The target was the cellobiose-specific IIA component of a PTS system from Erysipelotrichaceae: MNEVDLTQKIEQRLLMIVAHAGDANAKVFDAIDEYESGDTERAYAILDEAQKELLIAHRSQYELMNEEAQGEEIVPSILMIHAMDICMNAANSIQYTKRLIALLETKK

The starting binder was a nanobody of 116 residues: EVQLVESGGGLVQPGRSLTLSCAASGFLFSSYVNGWYRQAPGKQRELVAALLDGIIWYADSVKGRFTISRDNAKNSIYLQMNSLRPEDTALYYCAALDLDTGEEYWGQGTQVTVSS

Folding the sequences together gives this model.
Amino acid sequence: MNEVDLTQKIEQRLLMIVAHAGDANAKVFDAIDEYESGDTERAYAILDEAQKELLIAHRSQYELMNEEAQGEEIVPSILMIHAMDICMNAANSIQYTKRLIALLETKK
Amino acid sequence: EVQLVESGGGLVQPGRSLTLSCAASGFLFSSYVNGWYRQAPGKQRELVAALLDGIIWYADSVKGRFTISRDNAKNSIYLQMNSLRPEDTALYYCAALDLDTGEEYWGQGTQVTVSS
């Protein structure tokens, strides 16, 4: 019973992490759309919003890592693997897009 | 063609209830992470509720008042919103995230306004 309850709480946290990371990545595409329409300032503002949302996911990941360091046994799951992958994808997407926009701006 | 269509928004008084619906075509909700988000004027879009394979998560601000559910036969998800407050006023979006590709699909949003 306690192991089932712990597993469910971890899965709920991982679901939240995945959803926030997915939204952060979606904002990156919104920023690209704004840049294409000519609104570079809004594109950067949206990328900042995406970064702030990803920080919510990172806080939850840090808490999981802190619990493991205190001796809590965390069983790997497919959802845990997805949460790590989607967070990394969102983080890379944000950074690459910022660099791409900056590069395109220097070639104007 | 992938589409998500929200409905059920409106103007309501504090303390009342609304049910939002989101119908999907071009994919099955049961194969994706299902989410409801909201964006109030001047604020960032925030996650309200998420659902995957019986796993459900709610934001603290709505826990106990809102319920996410899915009807696989209608390929639709719902957000039952009870005890509405003025701070729940926002444009509400449904979304679906493919865990295998990272691709996310969004609706256009439905407005909920709770008069204060």

The site lay on the target's helices, mainly from Glu11 to Asp30 and from Leu79 to Asn89. At the start, binder Val33, Ala50, Leu52 and Ile55 gathered around target Leu15. The nanobody's framework residues Tyr37, Arg45 and Trp106 met target Asp23, while its CDR3 loop reached target Val18, Gly22 and His82. Numbering is sequential along each chain and follows no antibody scheme. None of these binders was made or assayed; all structures and outcomes were computed.

The first trial, E103Y, replaced a CDR3 glutamate that had no steady contact with the target. The swap probably left the binder holding the target more tightly. Tyr103 lay against target Phe29, and the backbone of binder Gly102 gained a hydrogen bond to target Asn25. An aromatic ring likely suited the nonpolar phenylalanine better than a carboxylate had. This variant became the baseline, the best design so far, on which the next swap was made.

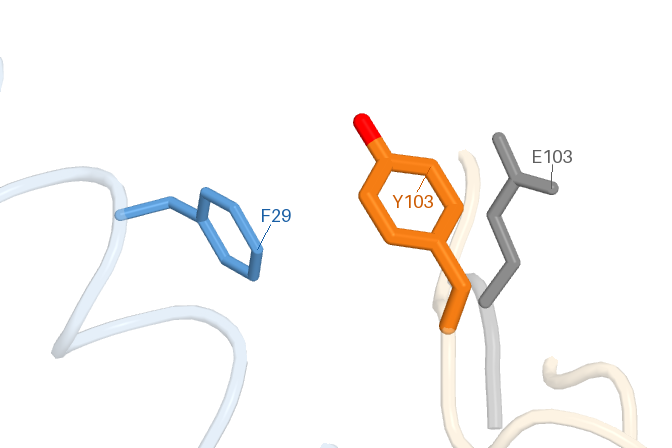
E103Y beside target Phe29, with the old side chain in gray, the new one in orange and the target residue in blue. Here and below, any dashes link polar atoms that lie close in one sampled model; the discussion ignores those that don't recur across predictions.

Trial 2 made I56M in CDR2, where the isoleucine's backbone formed a hydrogen bond to target Gln12. Relative to the baseline, the variant was predicted to bind about the same, and it was not kept. Met56 preserved the bond, as expected for a contact made by the main chain. Elsewhere, binder Glu104 regained a hydrogen bond to the backbone of target Asp23, and binder Arg45 came close to the like charge of target Lys27.

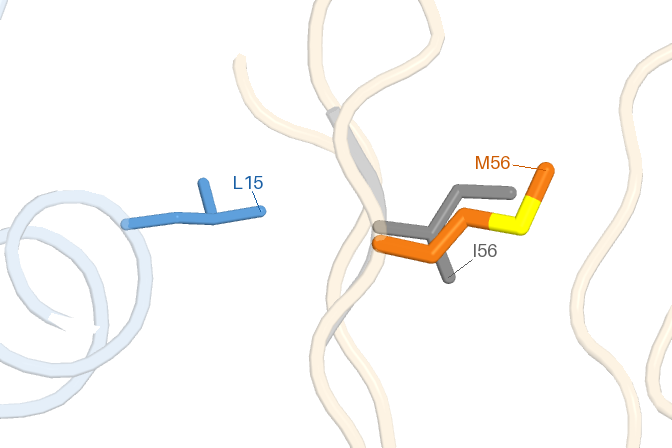
I56M, shown with target Leu15.

Trial 3 combined I55W+L99W. In CDR2, Ile55 had rested against target Glu11, Gln12 and Leu15; in CDR3, Leu99 had met target His82 through packing and a backbone hydrogen bond. Built from the baseline, this variant was by far the weaker binder in the prediction, and it was dropped. It could not be placed reliably on the target. One or both tryptophans may have been too bulky, but their effects could not be separated.

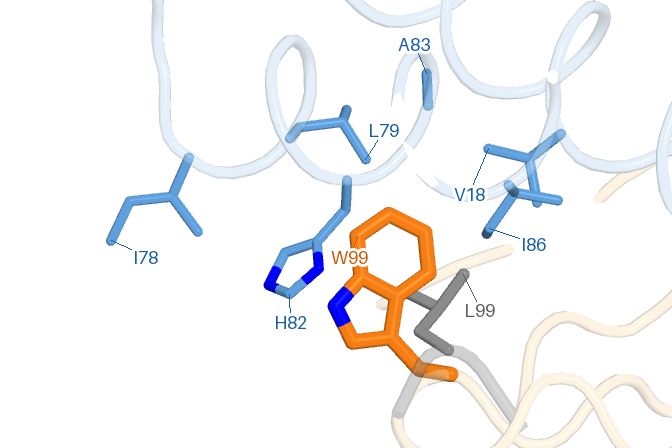
L99W among target Val18, Ile78, Leu79, His82, Ala83 and Ile86.

Trial 4 considered W57G, which removed a CDR2 ring that lay against target Met16. Predicted affinity was raised, and the swap joined E103Y in the baseline. Gly57 only grazed target Leu15 and Met16, but binder Leu47 now settled against Met16, while binder Leu99 lost its backbone bond to target His82. The large indole may have hindered the fit of its neighbors by more than its own contact was worth.

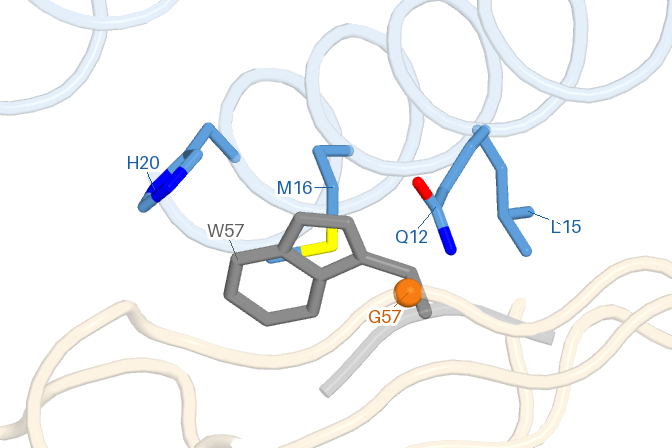
W57G with target Gln12, Leu15, Met16 and His20.

In trial 5, A59V enlarged a CDR2 alanine that only brushed target Met16. The modelled interface was about as good as that of the baseline, which stayed in place. Val59 brushed the methionine just as lightly, so its extra carbons apparently found little surface to bury.

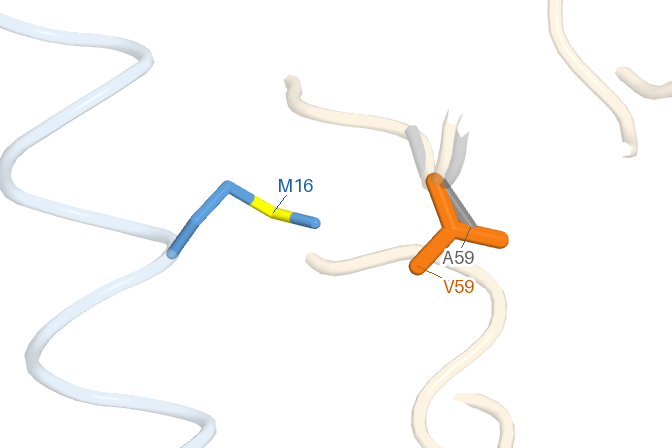
A59V near target Met16.

Trial 6, L97V, shortened a CDR3 leucine that sat against target Val18 and Gly22. Computed binding deteriorated sharply, and leucine was retained. Val97 still reached Val18 but no longer Gly22. Binder Arg45 lost a salt bridge to target Asp30, and binder Leu99 traded contact with target Ile86 for contact with Val18 and a backbone bond to His82. Binder Glu104 moved against Gly22. A glycine leaves a hollow on a helix surface, and leucine's reach was probably needed to fill it.

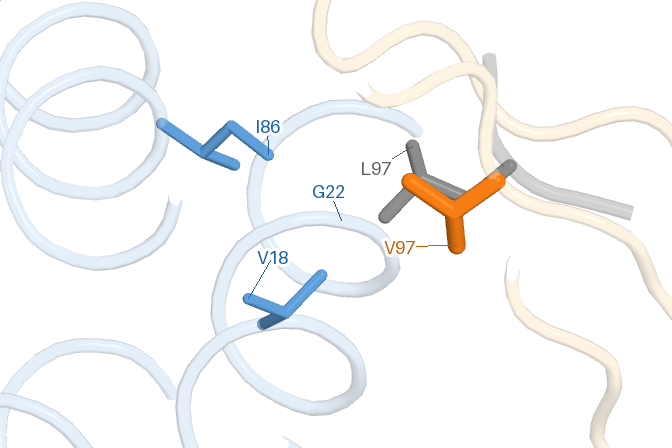
L97V with target Val18, Gly22 and Ile86.

Trial 7 made L28I at a CDR1 position with no lasting target contact. The swap was expected to leave the binder holding on about as tightly, and the baseline stood. Ile28 made no steady contact either, so moving the side chain's branch point presumably changed little at the interface.

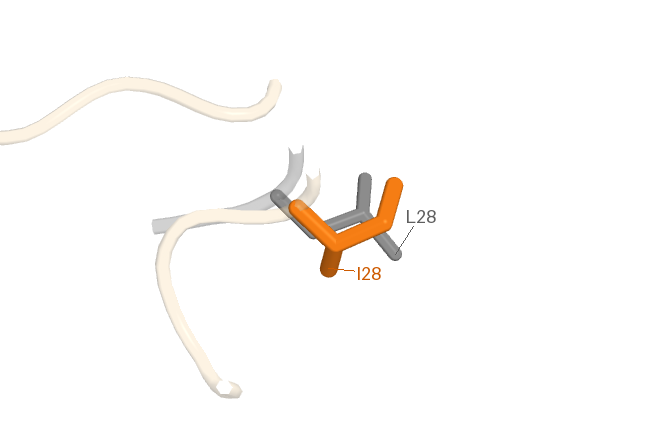
L28I, with no target residue near enough to be drawn.

In trial 8, G102T added a side chain to the CDR3 glycine whose backbone bonded to target Asn25. Relative to the baseline, predicted binding was about the same, and the swap was set aside. Thr102 leaned on target Ile86 and Asn89, but the Asn25 bond was gone and binder Leu97 lost touch with target Val18. The gains and losses may have cancelled.

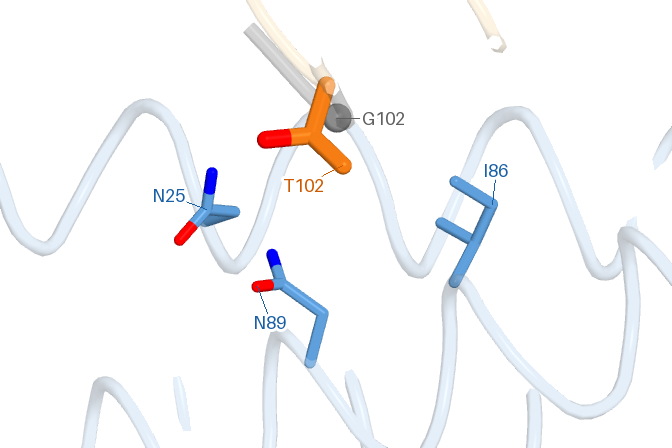
G102T with target Asn25, Ile86 and Asn89.

Trial 9 built L99T from the baseline, in which the CDR3 leucine lay against target His82 and Ile86. The variant was modelled as the weaker binder and was discarded. Thr99 kept contact with His82 and formed a hydrogen bond to it, but did not reach Ile86. A polar bond must compete with water, and this one probably did not repay the lost hydrophobic packing.

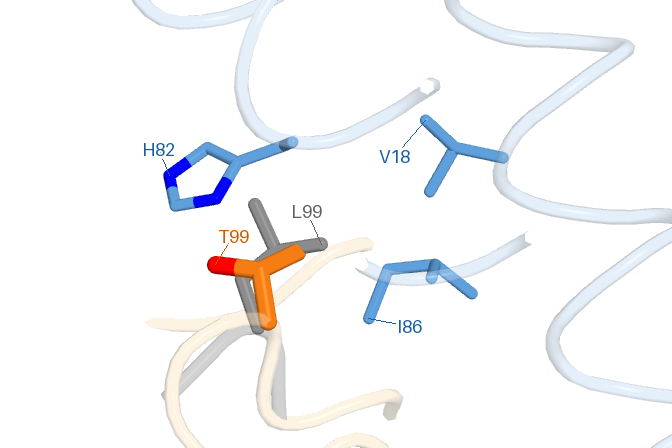
L99T with target Val18, His82 and Ile86.

Trial 10 took up L52I+E104R. Leu52 in CDR2 had touched target Leu15, and Glu104 in CDR3 had formed a hydrogen bond to the backbone of target Asp23. Predicted affinity was greatly lowered, and neither swap was kept. No dependable bound arrangement emerged, so contacts could not explain the loss. The altered branching at 52, the charge reversal at 104, or both could have been responsible.

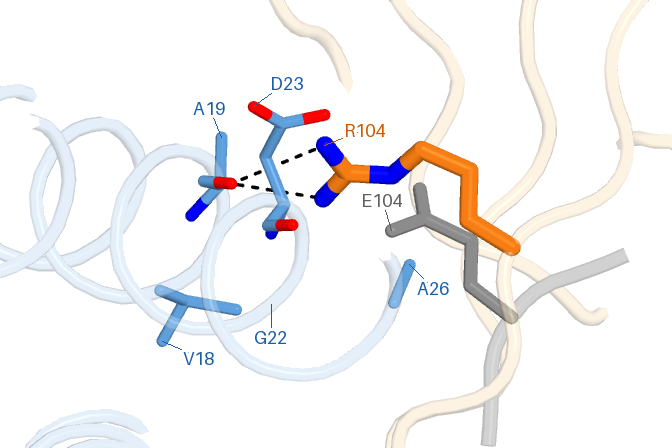
E104R with target Val18, Ala19, Gly22, Asp23 and Ala26.

Trial 11, T101Y, replaced a CDR3 threonine that made only glancing contact with target Asn89. The computed interface was worse than that of the baseline, so threonine stayed. Tyr101 found no steady partner, binder Leu99 parted from target Ile86, and binder Tyr103 parted from target Phe29. The ring likely disturbed the loop that presented those neighbors while adding nothing of its own.

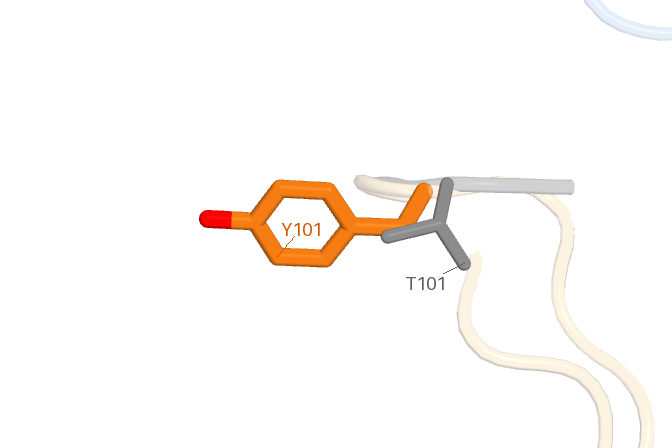
T101Y, with no target residue close enough to show.

Trial 12 paired I55V+G57W in CDR2. Ile55 had contacted target Glu11, Gln12 and Leu15, while Gly57 had skimmed Leu15 and Met16. Relative to the baseline, predicted binding deteriorated, and the pair was dropped. Val55 kept the same partners, and Trp57 returned to Met16. Binder Leu47 lost its contact with that methionine, and binder Leu99 recovered its backbone bond to target His82. This mirror image of trial 4 pointed toward the tryptophan, although a cost from the valine could not be excluded.

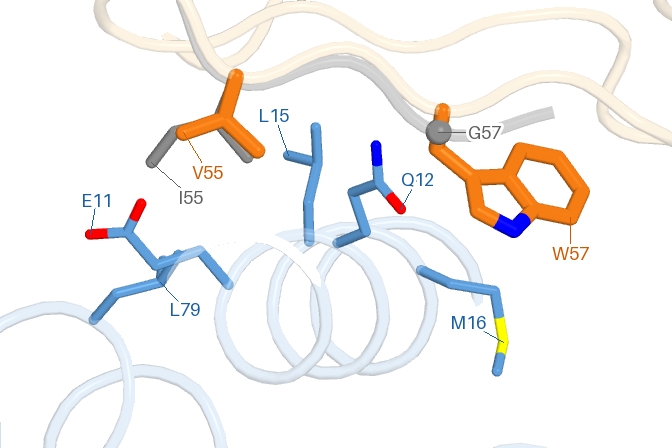
I55V+G57W with target Glu11, Gln12, Leu15, Met16 and Leu79.

In trial 13, L51I altered a CDR2 leucine that scarcely reached target Leu15. In the model, the swap left the binder attached about as tightly, and the baseline was unchanged. Ile51 was equally marginal, which suggested that the target had little means of distinguishing the two isomers here.

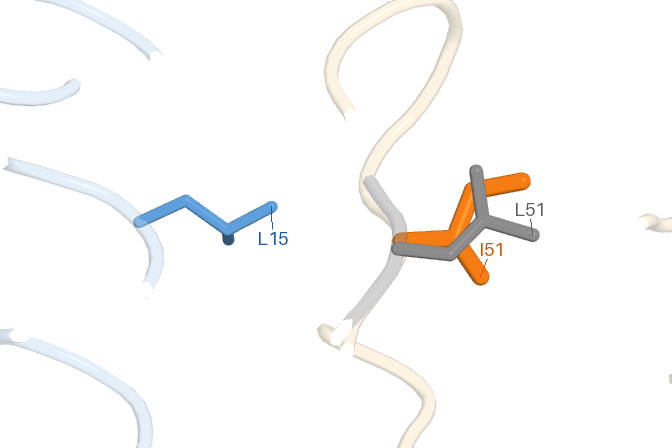
L51I near target Leu15.

Trial 14 made L99H, replacing the CDR3 leucine that spanned target His82 and Ile86. Relative to the baseline, the variant was predicted to bind far worse, and it was rejected. His99 touched His82 alone. Like threonine, histidine was more polar than leucine and missed Ile86, which suggested a preference for an aliphatic side chain. The contacts did not fully explain why this loss was larger.

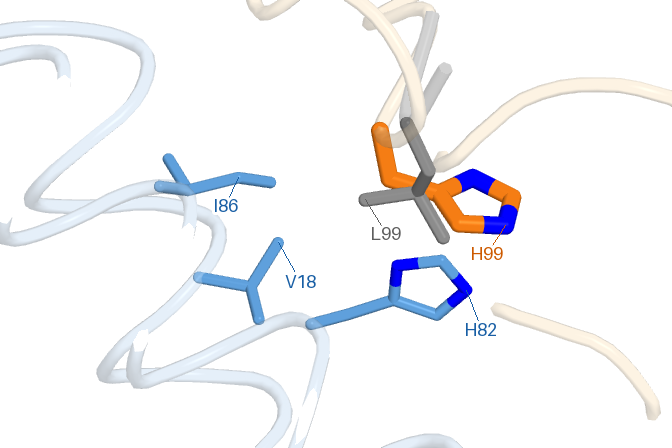
L99H with target Val18, His82 and Ile86.

Trial 15 built G57V from the baseline, at the CDR2 glycine that lightly touched target Leu15 and Met16. The variant was computed to be neither clearly stronger nor weaker, so glycine remained. Val57 fitted against target Gln12, Leu15 and Met16. As with tryptophan, binder Leu47 left Met16 and binder Leu99 regained its backbone bond to target His82. The Leu47 contact alone therefore could not explain this position, which more likely tolerated a modest side chain but not a very large one.

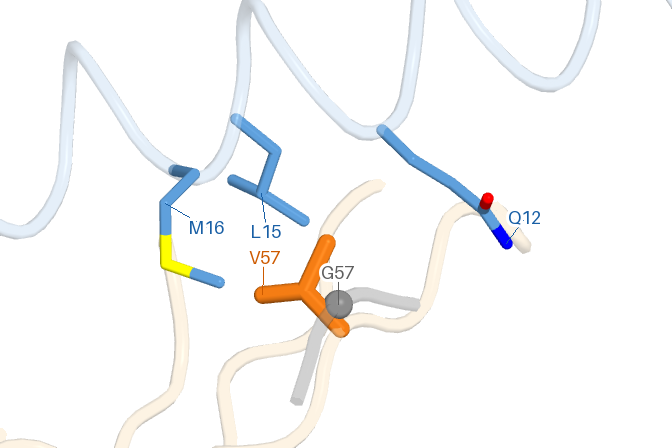
G57V with target Gln12, Leu15 and Met16.

Trial 16 considered G102H+E104S, both in CDR3. The backbone of Gly102 had bonded to target Asn25, and Glu104 had bonded to the backbone of target Asp23. Predicted affinity was raised, and both swaps entered the baseline. His102 kept the Asn25 bond, nestled against target Asp85, Ile86 and Asn89, and formed a hydrogen bond to Asn89. Ser104 only grazed target Gly22 and Ala26, and contact with Ile86 passed from binder Leu99 to Leu97. An imidazole can both pack and form hydrogen bonds, which plausibly suited this mixed patch, while serine removed a negative charge near Asp23. Neither swap was tried alone, so the credit belonged to the pair.

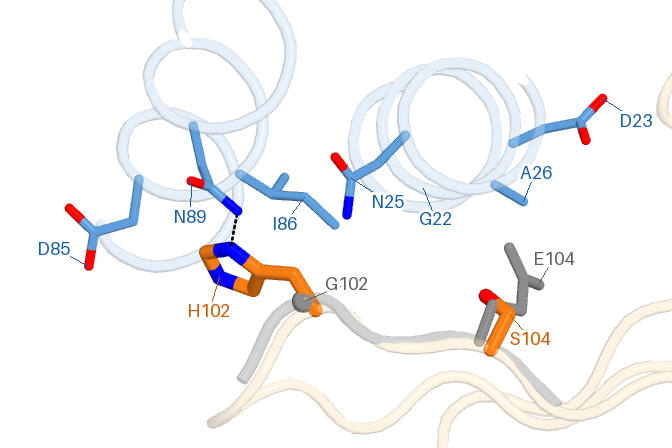
G102H+E104S with target Gly22, Asp23, Asn25, Ala26, Asp85, Ile86 and Asn89.

Trial 17, L52Y, replaced the CDR2 leucine lying against target Leu15. The predicted interface was about equal to that of the baseline, and the swap was not adopted. Tyr52 kept Leu15 and also reached target Leu79. There seemed to be room for the ring, though the contacts did not show why its longer reach brought no benefit.

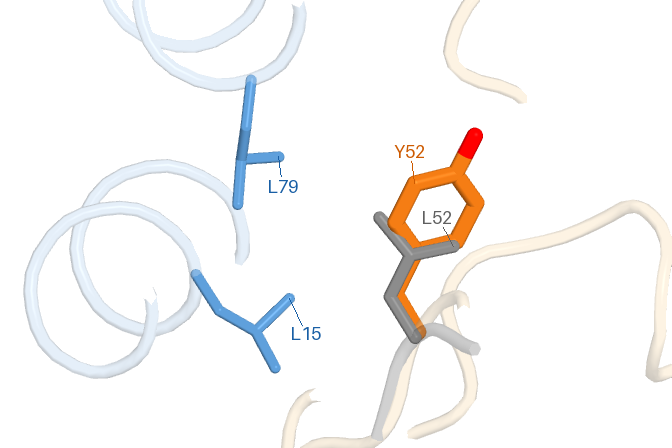
L52Y with target Leu15 and Leu79.

The best design of the series carried W57G+G102H+E103Y+E104S, had a confidently modelled interface, and was predicted to bind far better than the start: EVQLVESGGGLVQPGRSLTLSCAASGFLFSSYVNGWYRQAPGKQRELVAALLDGIIGYADSVKGRFTISRDNAKNSIYLQMNSLRPEDTALYYCAALDLDTHYSYWGQGTQVTVSS

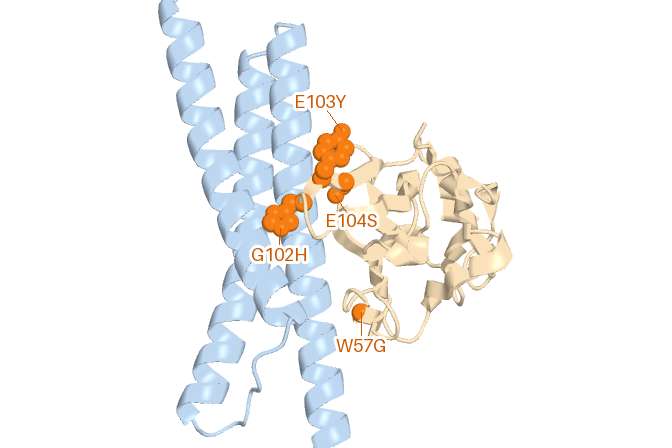
The whole final complex, with the target in pale blue, the binder in pale orange and the side chains that differ from the start as orange spheres.

Against this target, the predictions favored a CDR3 that combined aliphatic packing with well-placed rings. Leucine was preferred at binder position 97, over target Val18, Gly22 and Ile86, and at 99, beside target His82. An aromatic residue at 103 suited target Phe29. Histidine at 102, facing target Asp85, Ile86 and Asn89, was favored together with a small, neutral serine at 104. In CDR2, position 57 did best with glycine or valine.

The rest of the modelled interface relied on nonpolar binder side chains at 33, 50, 52 and 55 around target Leu15, and on the framework. There, binder Leu47 covered target Met16, Ala19 and His20, binder Tyr37 and Trp106 met target Asp23, and binder Arg45 formed salt bridges with Asp23 and Asp30. These framework residues were never varied, so their ideal chemistry remained untested.

The predictions argued against shortening binder residue 97, making 99 polar, or placing a large aromatic residue at 57 or 101, and against the pairs I55W+L99W and L52I+E104R. Conservative swaps at 28, 51, 56 and 59, where the side chains made little or no contact, offered no predicted gain.